Minibinder variants against tomato STIG1

The target was Protein STIG1 from Solanum lycopersicum.

Target sequence: SVTNHTYSTTNSYTNVALSARKVVFPPPRQLGKDNSDDDDLICKTCKRLSEHRTCCFNYFCVDLFTNRFNCGSCGLVCIVGTRCCGGICVDIKKDNGNCGKCNNVCSPGQNCSFGLCVSA

Starting minibinder, 88 residues: DEEDEAFIAFMKDQLSGNNREIDVKKVNKMSYSDRSKLLNMVFKMMYISGSLSYLVDFLRALSKEIREKFLRSQSKEAREILEEGLKQ

Modelled complex:
Amino acid sequence: SVTNHTYSTTNSYTNVALSARKVVFPPPRQLGKDNSDDDDLICKTCKRLSEHRTCCFNYFCVDLFTNRFNCGSCGLVCIVGTRCCGGICVDIKKDNGNCGKCNNVCSPGQNCSFGLCVSA
Amino acid sequence: DEEDEAFIAFMKDQLSGNNREIDVKKVNKMSYSDRSKLLNMVFKMMYISGSLSYLVDFLRALSKEIREKFLRSQSKEAREILEEGLKQ
């Protein structure tokens, strides 16, 4: 993990915190240890974290509703300039229902321009 | 986007030499359909991030049969880019 310092956070963090992640990575490899058992556990528990999660390629536990590289289906990559919102690739710079971020709905009389709701 | 970058970084690590042999074994065990989808996902990730060398290095580690099947499935432009990288 890049942004947190370890799976050693196993100490105080709850399953709720783990279930909020878009992607659950396999645990870090130990030198000289086969990780196959850890991979199986991730896939066996993947849907318990969220109904929108699935184990893609028997390798990644991903949220199909939010993961840009597996949007709505394993391996369905959103094109450049789009983001995965609710399992659909959307252009957040122009979509009035997902302006700037998923589920940011512009008010009536406004249009999404460059990711901001602006008066028409 | 932060999580997108974390996923890209994770995939670069999986494609690099430290774990390459284990990742090749997992890819070799996949069905043809899953392997094809995974490699296409990786291609798009590495193309978007300007890091196609990671995919090229991983393709070298795969069997010739799997590598050639993947290359044949690509557009002419994509295949030429990847084949040029494989020559280096």

Every structure and every effect on binding described here was computed, not measured.

Design 1. Glu2Asp+Lys37Arg changed two binder residues: Glu2 had no lasting contact, and Lys37, in helix 3, lay against target Phe57. The binder was predicted to hold on about as tightly as the starting design, which remained the incumbent. Asp2 stayed free, while Arg37 kept Phe57 and hydrogen-bonded to the backbone of target Cys74, to no evident benefit.

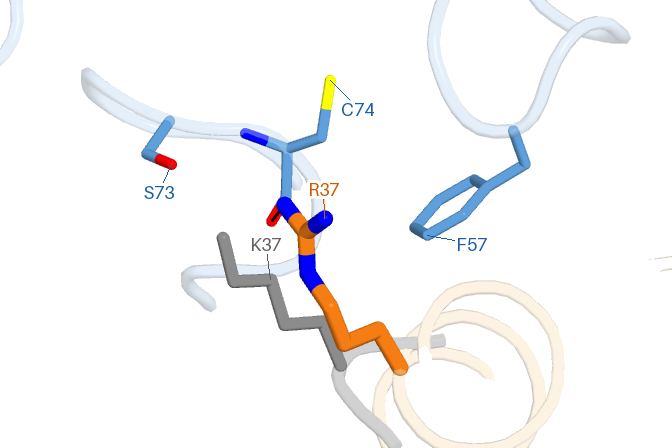
Lys37Arg, with the old side chain gray, the new one orange, and target Phe57, Ser73 and Cys74 blue. Dashes in these pictures mark polar contacts in a single prediction; the text goes by what most predictions agree on, which may be fewer bonds.

Design 2. Asp4Tyr replaced a helix 1 aspartate that rested on target Phe69. The prediction showed a large loss in affinity. The binder could not be placed reliably, so no contacts were available to explain it.

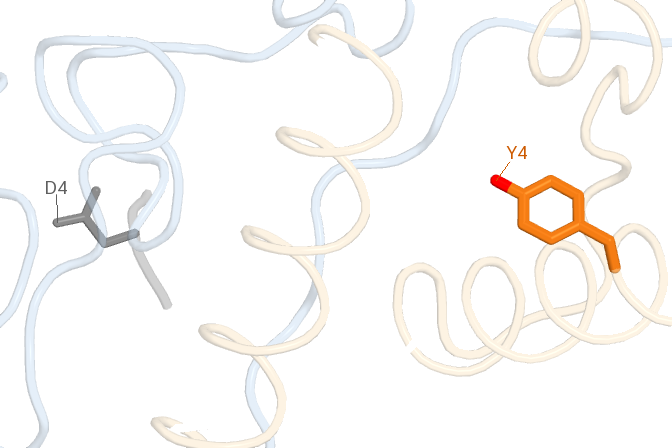
Asp4Tyr, with the old binder superposed on the new pose and no target residue near enough to draw.

Design 3. Leu38Phe enlarged a helix 3 side chain that touched target Phe57. Predicted affinity rose, and this design became the incumbent. Phe38 kept the same partner, and its ring probably offered that aromatic loop residue a broader surface than leucine had.

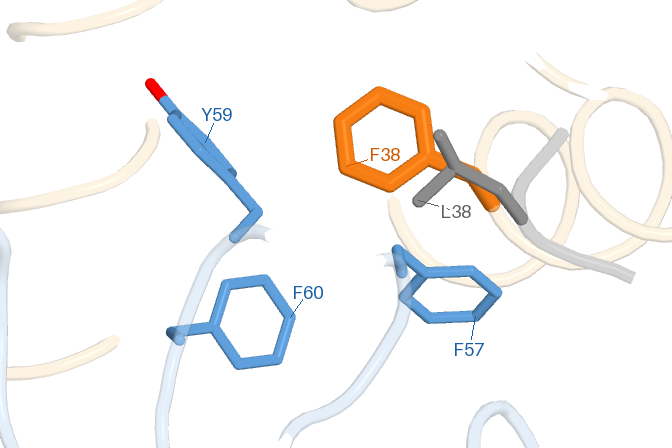
Leu38Phe with target Phe57, Tyr59 and Phe60.

Design 4. Asp1Arg+Phe7Tyr altered the binder's unengaged first residue and a helix 1 ring nestled among target Val23, Phe60 and Phe69. The modelled interface became far weaker. The binder shifted, with Arg1 near target Arg83 and Tyr7 against target Ala17, Phe60, Val62, Asn67 and Phe69. Charge repulsion or the cost of burying a hydroxyl could have been responsible, but neither mutation was tested alone.

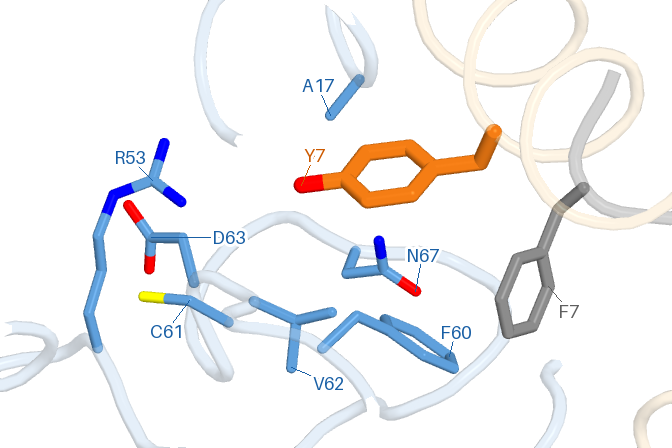
Phe7Tyr with target residues including Ala17, Phe60, Val62 and Asn67.

Design 5. Asp34Met removed a helix 3 carboxylate that only grazed target Phe57. The mutation greatly weakened predicted binding. No dependable pose emerged, and so slight an original contact did not explain so large an effect.

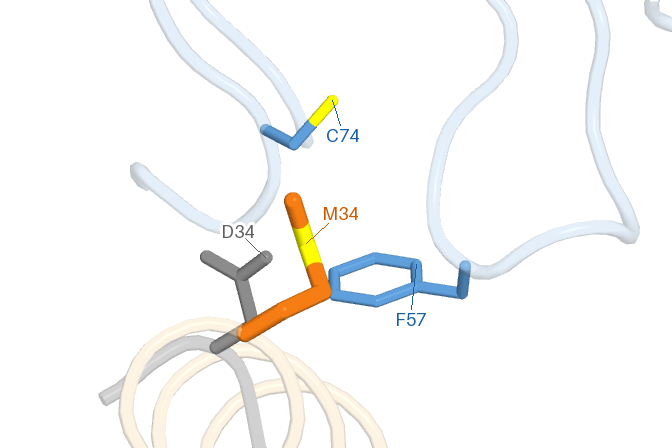
Asp34Met with target Phe57 and Cys74, the old binder superposed on the new pose.

Design 6. Met41Phe changed a helix 3 residue surrounded by target Phe57, Phe60, Phe69, Gly75 and Val77. The binder was predicted to hold on far more loosely than the incumbent. Phe41 kept the other partners but lost Phe60, and the binder moved. A rigid ring probably could not follow contours that the flexible methionine had fitted.

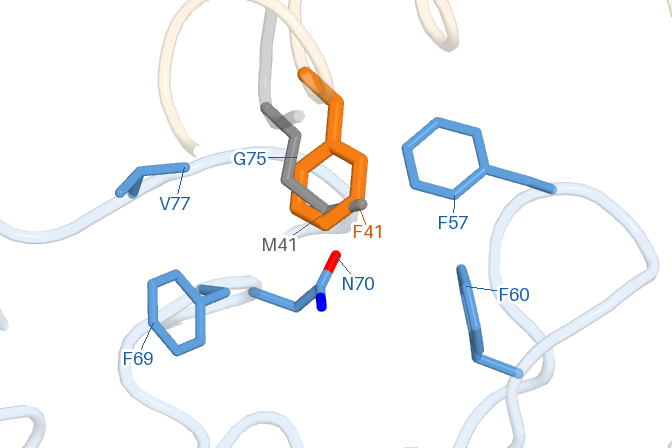
Met41Phe with target Phe57, Phe60, Phe69, Asn70, Gly75 and Val77.

Design 7. Lys26His+Lys37Val replaced two binder lysines. Lys26, in helix 2, formed a salt bridge with target Asp39, touched Tyr59 and sat near the like-charged Arg29; Lys37 leaned on target Phe57. Computed affinity matched the incumbent's, and neither mutation was kept. His26 hydrogen-bonded to Asp39 and the Phe57 backbone and touched target Asn58 and Tyr59, while Val37 retained Phe57, apparently an even exchange.

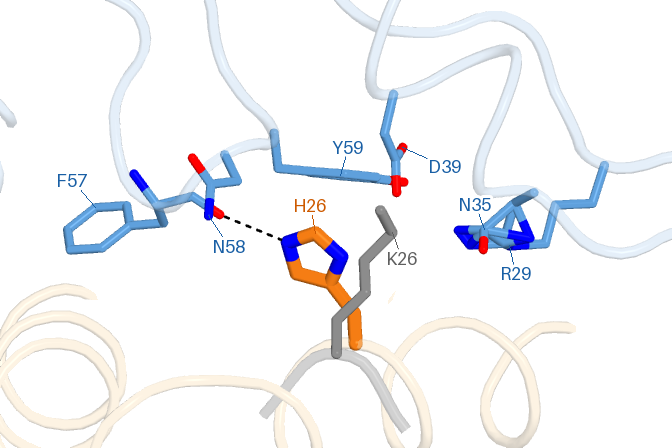
Lys26His with target Arg29, Asp39, Phe57, Asn58 and Tyr59.

Design 8. Met11Phe put a ring where a helix 1 methionine just brushed target Phe60. Predicted affinity sank below the incumbent's. Phe11 made fuller contact with Phe60, but binder Glu3 lost target Lys22. The ring may have been too bulky to let the helix settle.

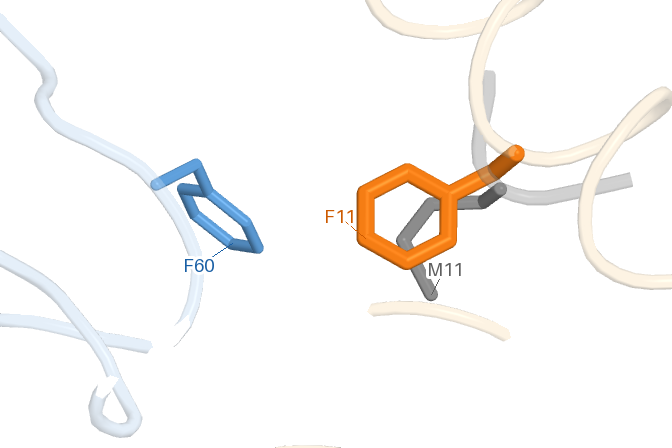
Met11Phe with target Phe60.

Design 9. Ile22Lys+Ile48Glu placed charges at two lightly engaged binder positions: Ile22 skimmed target Arg29, and Ile48 skimmed target Arg68, Phe69 and Val80. The modelled interface became stronger, and both mutations joined Leu38Phe in the incumbent. In a shifted pose, Glu48 lay against Phe69 and Val80, and both it and binder Asp4 formed salt bridges with Arg68. Lys22 had no stable partner. Charge pairing around Arg68 was a plausible cause, although the two mutations were not separated.

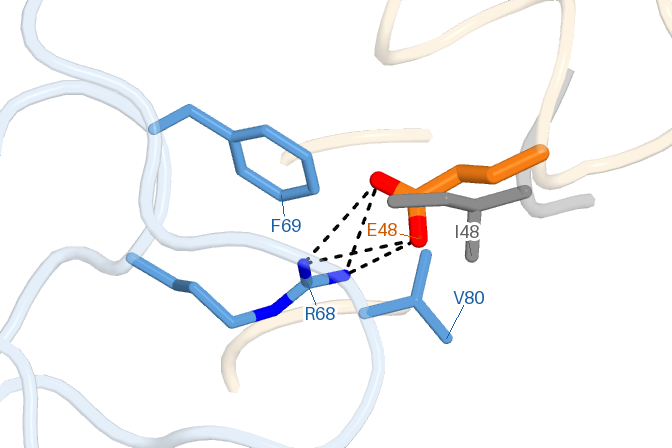
Ile48Glu with target Arg68, Phe69 and Val80.

Design 10. Glu48Met removed the helix 3 carboxylate that paired with target Arg68 beside Phe69 and Val80. It slightly weakened predicted binding. Met48 still touched Arg68 and Val80, but the binder moved and its Asp4 also lost the bridge to Arg68. This suggested a modest advantage for an acid over nonpolar packing alone.

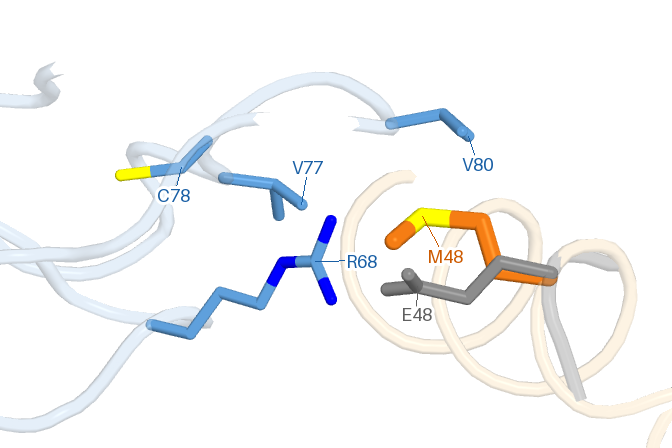
Glu48Met with target Arg68, Val77, Cys78 and Val80, the old binder superposed on the new pose.

Design 11. Ser33Glu added a charge at a helix 3 position with no persistent target contact. The binder was expected to hold on about as tightly as the incumbent, which stayed in place. Glu33 found no partner either, probably because it faced solvent.

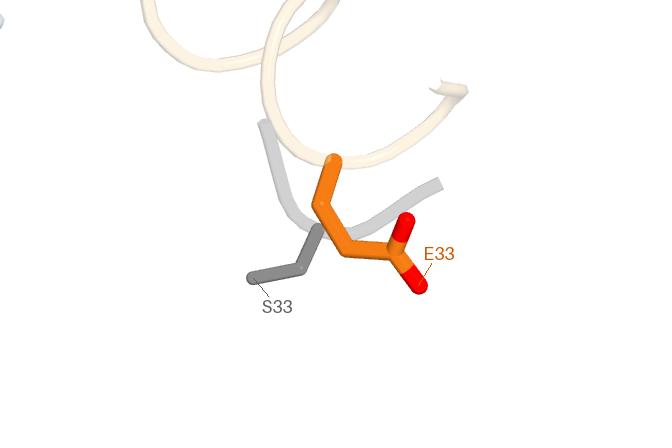
Ser33Glu, with no target residue near enough to draw.

Design 12. Phe10Lys replaced a helix 1 ring lying against target Phe25, Pro26 and Phe60. The prediction showed neither gain nor loss in affinity, and Phe10 was retained. In a shifted pose, Lys10 touched Phe25 and hydrogen-bonded to the backbone of target Val23. That bond and new contacts nearby may have offset the lost aromatic packing.

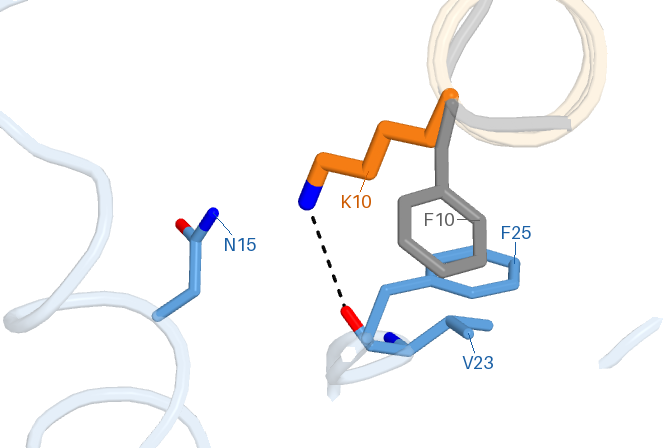
Phe10Lys with target Asn15, Val23 and Phe25, the old binder superposed on the new pose.

Design 13. Asp23Phe changed a helix 2 residue that touched and hydrogen-bonded to target Tyr59. Predicted affinity stayed level, leaving the incumbent unchanged. Phe23 reached target Tyr59 and Phe60, but the binder shifted, its Phe38 losing Tyr59 and its Met41 losing Phe60. The new ring seemed to gain contacts at its neighbours' expense.

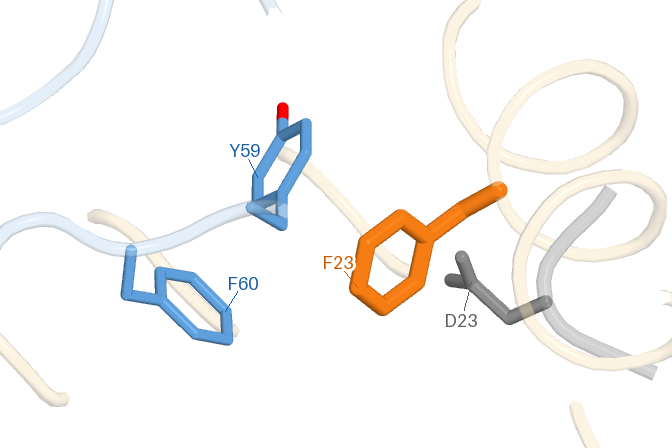
Asp23Phe with target Tyr59 and Phe60.

Design 14. Ala6Met+Phe7Lys altered adjacent helix 1 residues: Ala6 scarcely reached target Phe25, whereas Phe7 sat among target Phe25, Phe60, Val62 and Phe69. The computed interface became much weaker. The binder moved, leaving Met6 without a lasting contact and Lys7 against target Asn67 and Phe69. Taking the ring out of that hydrophobic patch was the likelier cause, though Met6 could have contributed.

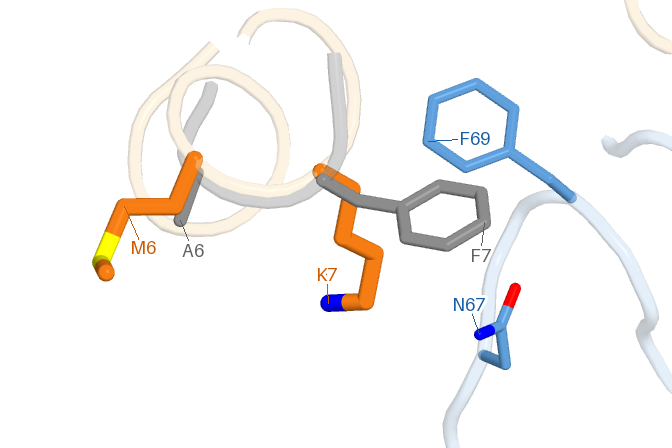
Ala6Met+Phe7Lys with target Asn67 and Phe69, the old binder superposed on the new pose.

Design 15. Asp23Ala trimmed the binder aspartate that hydrogen-bonded to target Tyr59. It strengthened predicted binding and was carried forward. Ala23 still touched Tyr59, and binder Gln14 regained a hydrogen bond to that tyrosine, lost in design 9. Alanine perhaps avoided the cost of partly burying a charge without disturbing its neighbours as phenylalanine had.

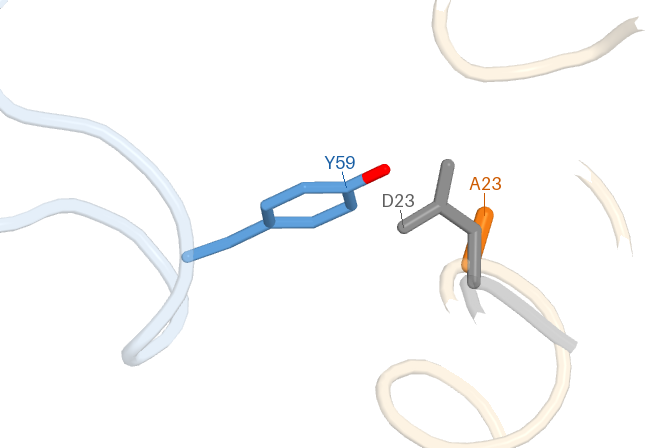
Asp23Ala with target Tyr59, the old binder superposed on the new pose.

The best design overall carried Ile22Lys+Asp23Ala+Leu38Phe+Ile48Glu. Its predicted binding was far better than the starting design's, and its interface was modelled with confidence.

Final sequence: DEEDEAFIAFMKDQLSGNNREKAVKKVNKMSYSDRSKFLNMVFKMMYESGSLSYLVDFLRALSKEIREKFLRSQSKEAREILEEGLKQ

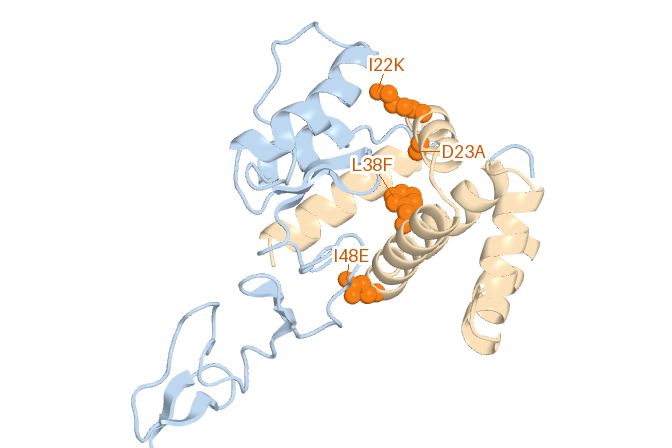
The final complex, with the target pale blue, the binder pale orange and the side chains that differ from the start as orange spheres.

The predictions favored a binder that covered the target's aromatic residues Phe57, Tyr59, Phe60 and Phe69 with closely fitted nonpolar side chains. On the binder, that meant phenylalanine at positions 7 and 38, flexible methionine at 11 and 41, and a small alanine at 23, with Gln14 hydrogen-bonding to target Tyr59. Around this core they favored complementary charges: in the final model, binder Asp4 and Glu48 paired with target Arg68, binder Asp1 with target Arg83, and binder Lys22 with target Asp39.

Binder positions 2, 10, 26, 33 and 37 tolerated the replacements tried. The predictions disfavored phenylalanine at 11 and especially at 41, tyrosine for Asp4, methionine for Asp34, and both double mutations that made position 7 more polar. Extra bulk was no general route to tighter modelled binding: on this aromatic surface, a new ring helped only at position 38.